Mutating a helical minibinder against a CheX-like domain

The chemical problem at this site was how to cover a surface where greasy methionine, leucine and phenylalanine side chains lie among acidic ones. Burying nonpolar groups is generally favorable, but stripping water from a charge is costly unless it finds a partner. The target was a chemotaxis phosphatase CheX-like domain-containing protein from Planctomycetaceae, and the binder was a 65-residue helical minibinder.

Target sequence: MTEPYASPSAWIIPFCDAATEVFLCMLQATCQIQSIRPPDSAPPLESITIAIDLTGTAPGRVILSVAESVADQFVERLTGFGAEGDLGLLRDIVGEVANMVAGSGKGNLPQLGFLIGTPRQLTAEEFINLSANWPLRQTATLETSFGLCLLDVSWNFQFATPSADTPLPETV

Starting binder: SRKEKKKNSLKEQIKIFMKEVKDLNPEKAIEYSDEELDKMSEKELIKLLLKLQRIVFDLRIAARQ

Structure prediction before any mutation:
Amino acid sequence: MTEPYASPSAWIIPFCDAATEVFLCMLQATCQIQSIRPPDSAPPLESITIAIDLTGTAPGRVILSVAESVADQFVERLTGFGAEGDLGLLRDIVGEVANMVAGSGKGNLPQLGFLIGTPRQLTAEEFINLSANWPLRQTATLETSFGLCLLDVSWNFQFATPSADTPLPETV
Amino acid sequence: SRKEKKKNSLKEQIKIFMKEVKDLNPEKAIEYSDEELDKMSEKELIKLLLKLQRIVFDLRIAARQ
Repeated sequence: MTEPYASPSAWIIPFCDAATEVFLCMLQATCQIQSIRPPDSAPPLESITIAIDLTGTAPGRVILSVAESVADQFVERLTGFGAEGDLGLLRDIVGEVANMVAGSGKGNLPQLGFLIGTPRQLTAEEFINLSANWPLRQTATLETSFGLCLLDVSWNFQFATPSADTPLPETV
Repeated sequence: SRKEKKKNSLKEQIKIFMKEVKDLNPEKAIEYSDEELDKMSEKELIKLLLKLQRIVFDLRIAARQ
């Protein structure tokens, strides 16, 4: 009767599905849900953690957190070359993967009106502070060809942003 | 040289994705000549490649039946 995404607790699944598609299509790799943690669990962050804010009538946040070794694989698959310890490149590439996941996840949730923000790096302290203020959060552990990745999705219906005509996404 | 081969490989990948963007949606095409690509640094070429890949991914999803 209801849509598969009728409950907020199910809203991480469209982003997990998006991650599967990005890994297959752009990274030539597999990605599937290993587990989804309950809202009161704090996931351990990995060394490269990127957040994308979602704005509009359904405000939220998508966070992708990966170990450096996984980010190395992202770099190799997207550029054809190794990162060679370039932390800036690693962060930029994980940001692009996160952006593709968020965009595809938005396409899987057409009933929710939100716009995708720009990727930004999070510290563990920032993540803890953000999670404390947001009532709906889930963290998926994704089993991928490159190792485990964390995908965290949070929604904040208590603080719906006034309707905004958000500018076009940032250019490179 | 290894550095020259890396830059040439990046330029070839960029050309492939520029063509795919143009084929999928000419209004979103991003075009650079060989001369313009030759003037770009490795970091600039990587940034352009990633921008193109993001556009291509979005267009591939939109084109699915």

All structures and binding effects here were computed, and none was measured in an experiment. Each variant was made from the running best and compared with it. Mutations always refer to the binder.

1. The first variant was F57R/R64A, both in helix 3. Binder F57 lay against target V22, C25, M26, M100 and S104, while R64 only grazed target E21. Predicted affinity fell steeply, and the starting design stayed in place. The variant could not be placed reliably on the target. Putting a charge where an aromatic ring covered a mostly nonpolar patch was the likelier cause, although the mutations were not tested separately.

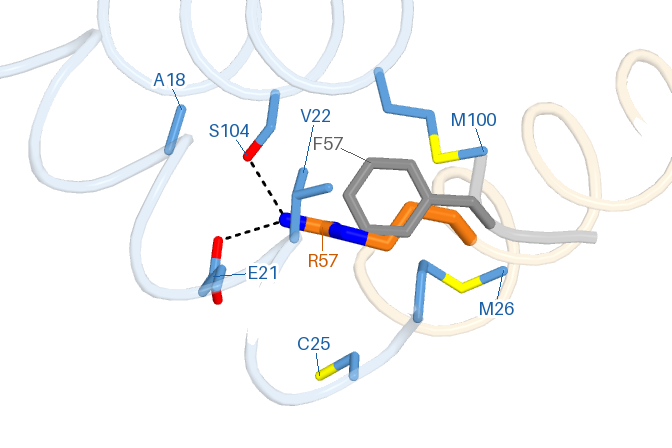
F57R beside target V22, C25, M26, M100 and S104, with the old side chain in gray, the new one in orange and target residues in blue. Each close-up shows one of several predicted models, with close polar atoms joined by dashes; the description keeps to bonds found in a majority of the models.

2. R2Y changed a residue at the start of helix 1 that had no consistent contact with the target. It was predicted to boost binding greatly and became the running best. The tyrosine brushed target F81 and E84, and binder R54 settled against target M100. A ring with a hydroxyl plausibly suited this aromatic and acidic loop, though such light contacts hardly explained the size of the gain.

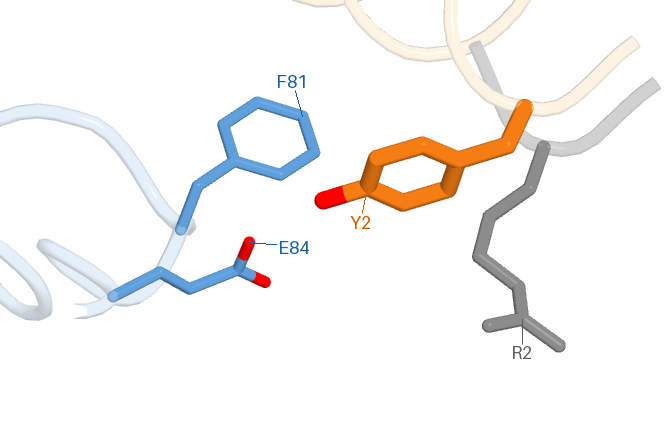
R2Y with target F81 and E84.

3. In L10F/Q53K, the binder's leucine had rested on target F81, while its glutamine had lain against target M26 and L78 and hydrogen-bonded to the L78 backbone. The prediction was essentially unchanged, so neither mutation was kept. F10 reached target T79 as well as F81, and K53 reproduced the glutamine's contacts, probably because lysine also donates hydrogen bonds. Binder R60 lost a hydrogen bond to the target C25 backbone.

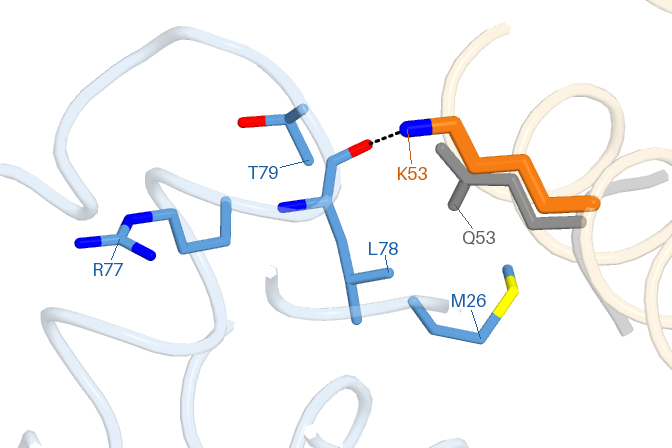
Q53K with target M26, R77, L78 and T79.

4. I46K replaced a helix 3 isoleucine that lightly touched target T79 and L89. The variant came out far behind in the prediction. K46 formed a salt bridge with target D92, and binder K6 formed one with target D86, but the contacts of binder Q13 with target T79, L50 with L78, and R54 with M100 were lost. The new charge apparently shifted the binder, trading close packing for less valuable ion pairs.

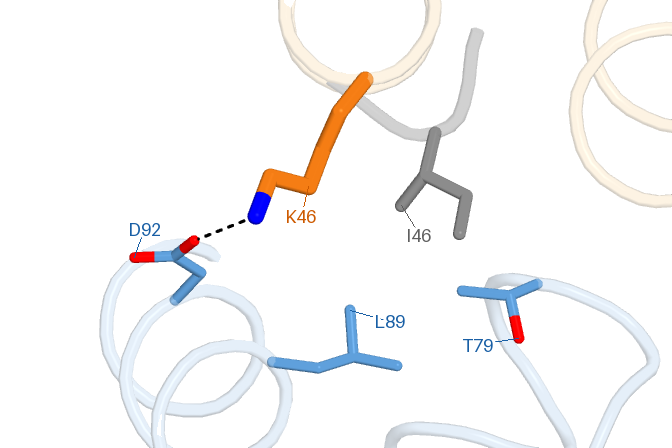
I46K with target T79, L89 and D92.

5. Q53E turned the amide that sat against target M26 and L78, bonded to the L78 backbone, into a carboxylate. Predicted affinity fell. E53 still touched both residues but lost the hydrogen bond, and smaller contacts shifted elsewhere. The position probably needed a donor for the backbone carbonyl, which glutamine and lysine could supply and ionized glutamate could not.

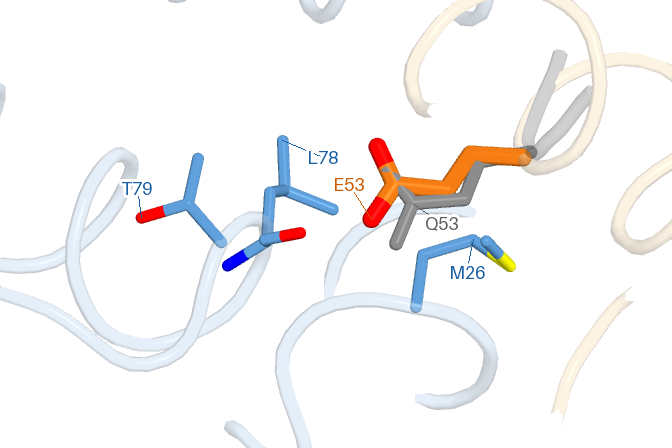
Q53E with target M26, L78 and T79.

6. K6N/R54T shortened two side chains: binder K6 had leaned on target F81, and R54 on target N99 and M100. The pair was predicted to diminish binding. N6 still met F81, though binder S9 no longer did, and T54 exchanged the arginine's contacts for a hydrogen bond to target E96. Reduced coverage of nonpolar surface was a reasonable explanation, but the cost could not be assigned to either mutation.

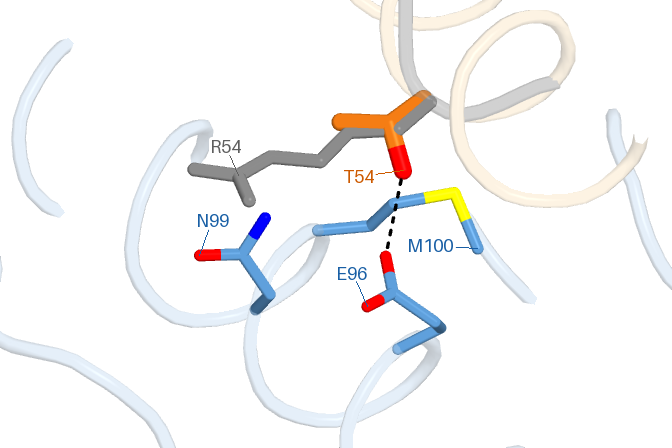
R54T with target E96, N99 and M100.

7. I61V trimmed a residue late in helix 3 that rested against target E21. Predicted affinity held level, and the running best stood. The valine touched target S104 instead, and binder R60 again lost its backbone hydrogen bond, suggesting that neither original contact contributed much.

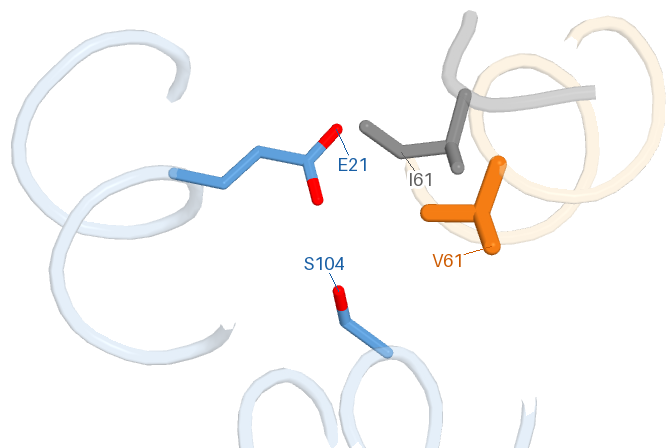
I61V with target E21 and S104.

8. Next came S9V/F57L. Binder S9 adjoined target F81, and F57 spanned target E21, V22, C25, M26, M100 and S104. This variant came out behind in the prediction. V9 touched target G80, while L57 reached only M26 and M100; the contacts of binder Q13 with target T79 and L50 with L78 also disappeared. Leucine seemed too small to replace the ring, though S9V may have shared the blame.

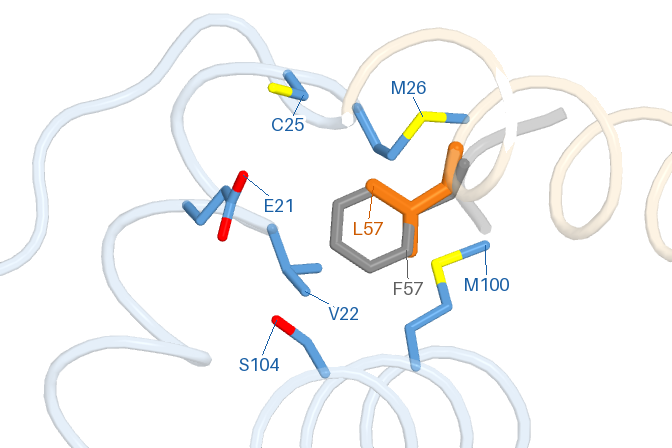
F57L with target E21, V22, C25, M26, M100 and S104.

9. I61A removed most of the side chain that lay against target E21. The prediction showed no real difference, and isoleucine was retained. The alanine only skimmed E21, while binder I46 gained contact with target L89. Together with the valine result, this implied that bulk at position 61 mattered little.

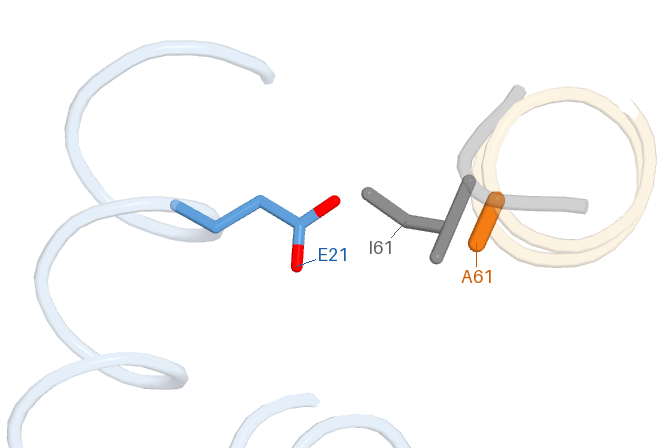
I61A with target E21.

10. I16V/V56A made a residue smaller in each of helices 1 and 3, neither of which had a persistent target contact. Predicted affinity rose, and this variant became the running best, carrying R2Y with it. The new residues also stayed clear of the target, and binder R60 lost its bond to the target C25 backbone, so the contacts did not explain the gain. Altered packing within the binder, or alanine's preference for helices, might have contributed.

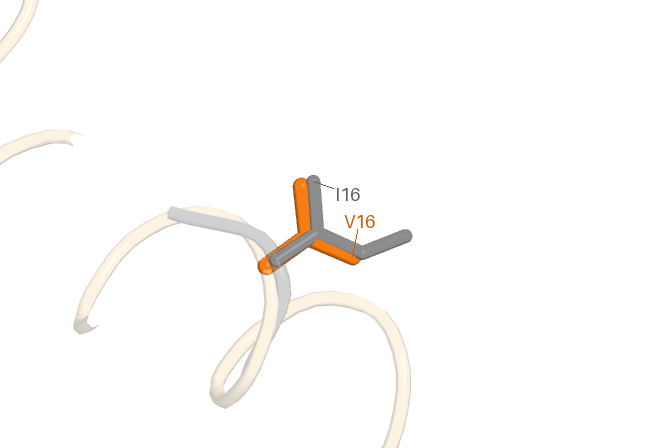
I16V, with no target residue close enough to be drawn.

11. F57E/R64P changed the ring covering the patch around target M26 and M100, along with an arginine that by now formed a salt bridge with target E21. The combination was predicted to diminish binding severely, and no trustworthy binding mode emerged. Glutamate would have brought a charge onto nonpolar surface near E21, while proline would have removed the salt bridge and could have distorted the end of the helix. Either might have been enough.

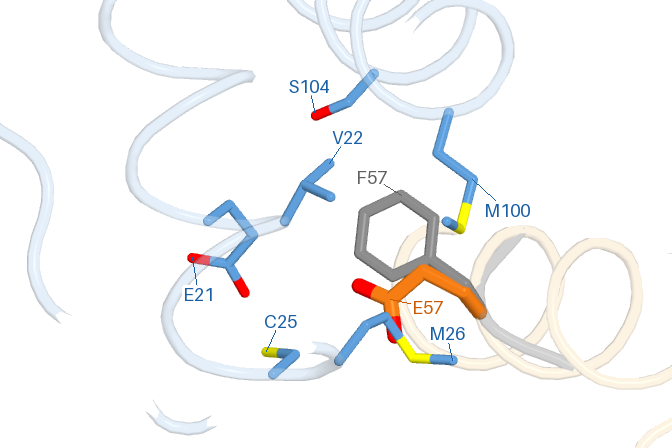
F57E, laid onto the earlier design's pose, with target E21, V22, C25, M26, M100 and S104.

12. Q13R lengthened a helix 1 residue that hydrogen-bonded to the backbone of target T79. In the prediction it came out behind. R13 kept that bond and added contact with target T79 and G80, and several other contacts appeared, while binder F57 lost touch with target E21. These changes offered no clear explanation, though partly burying a larger, charged group may have carried a cost.

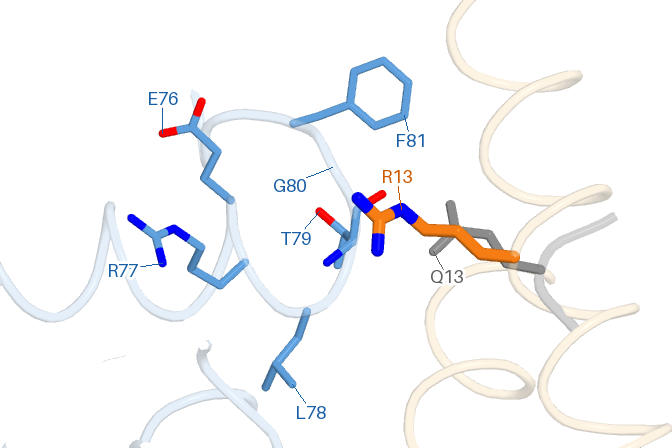
Q13R with target residues E76 through F81.

13. R60M removed the charge from a helix 3 residue that made only glancing contact with target C25 and M26. Predicted binding stayed about the same, and the mutation was not adopted. The methionine nestled against C25, but a nonpolar contact at this edge of the site apparently added little.

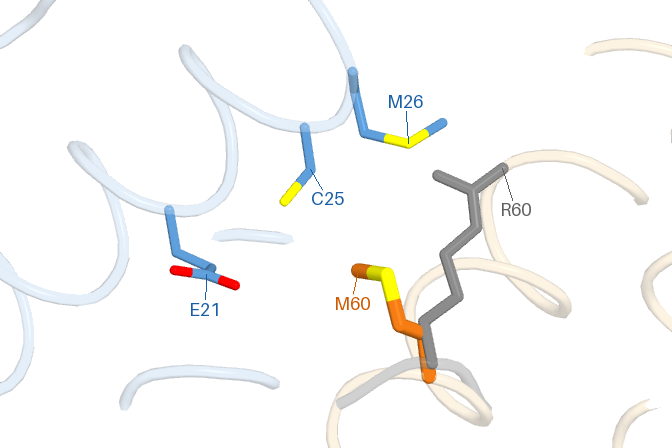
R60M with target E21, C25 and M26.

14. K6R/Q65N altered the lysine lying on target F81 and the binder's last residue, which just reached target G107. Predicted affinity dropped sharply. R6 stayed on F81 and gained a salt bridge with target E84, N65 made no lasting contact, and binder Y2 came away from F81. The arginine may have competed with the tyrosine for this loop, although Q65N could not be ruled out.

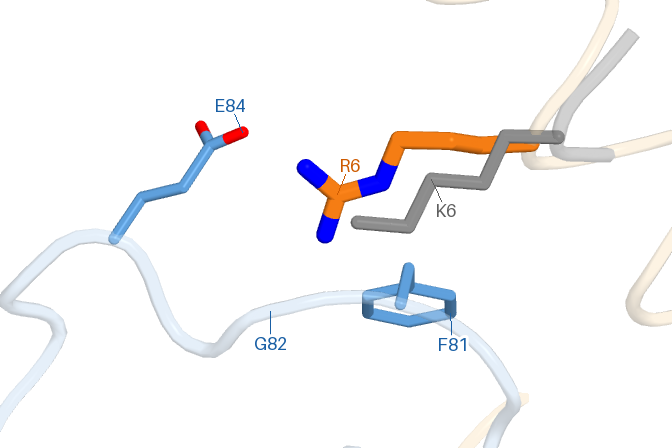
K6R with target F81, G82 and E84.

15. L10A cut back the helix 1 leucine that rested on target F81. On its own, it was predicted to diminish binding greatly. The alanine no longer reached the target, binder Y2 and S9 both left F81, and Y2 lost its hydrogen bond to target E84. Recovery of the bond from binder R60 to target C25 did not compensate. Since phenylalanine had been tolerated here, a large hydrophobic side chain probably held the whole cluster together.

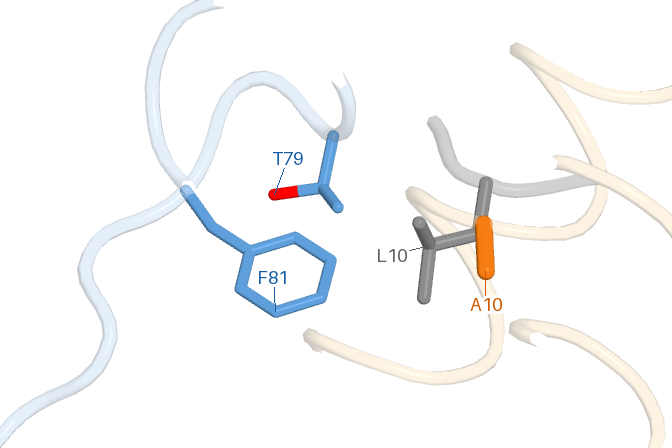
L10A with target T79 and F81.

16. K6Q/K47R replaced the lysine on target F81 and a helix 3 lysine at the fringe of target D92. The result lay far behind the running best in the prediction. Both new residues kept the old contacts, but binder Y2 lost its hold on target F81 and E84. K6 may have helped seat the tyrosine, although every replacement of it came with a second mutation.

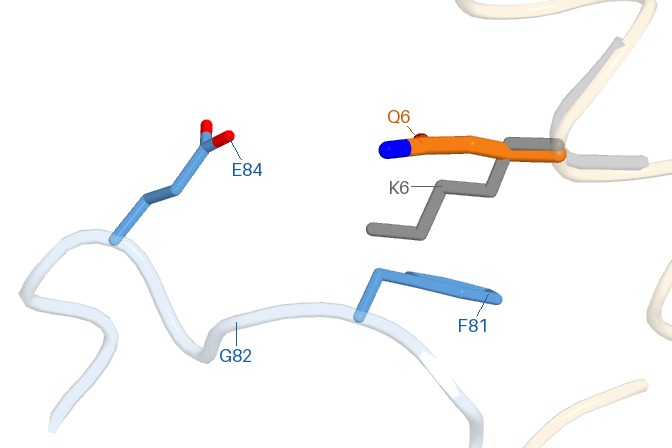
K6Q with target F81, G82 and E84.

The best design overall was variant 10, carrying R2Y/I16V/V56A. It came out far ahead of the start in the prediction, with a confidently modelled interface.

Final binder: SYKEKKKNSLKEQIKVFMKEVKDLNPEKAIEYSDEELDKMSEKELIKLLLKLQRIAFDLRIAARQ

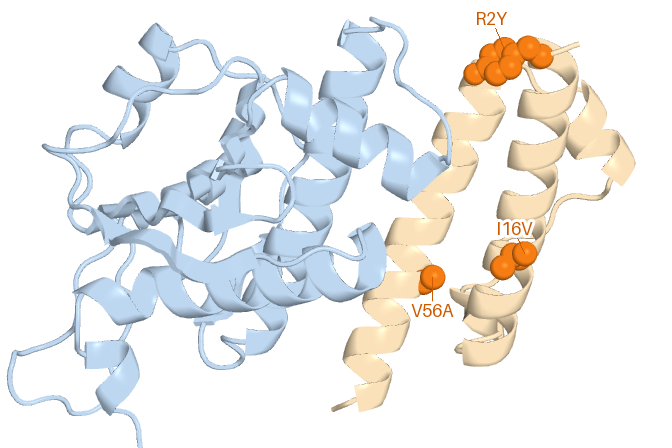
The final complex, with the target in pale blue, the binder in pale orange and the side chains that differ from the start as orange spheres.

The predictions favored a binder that covered two nonpolar regions. Around target F81, they favored tyrosine at binder position 2, which also hydrogen-bonded to target E84, and a large hydrophobic residue at 10, with K6 and S9 best left alone. On the patch around target M26 and M100, they favored phenylalanine at 57, although it was never mutated by itself. Between these regions, binder L50 lay against target L78, I93 and E96, while glutamine at 13 and a hydrogen-bond donor at 53 engaged the target backbone at T79 and L78. Binder R54 and R64 paired with target E96 and E21. Positions 60 and 61 were permissive, and smaller residues at 16 and 56 helped as a pair.

The changes to avoid, by these predictions, were a charged or smaller residue at 57, alanine at 10, an acid at 53, arginine at 13 and lysine at 46. Even on this acidic surface, new salt bridges did not improve predicted binding when existing nonpolar contacts were lost along the way.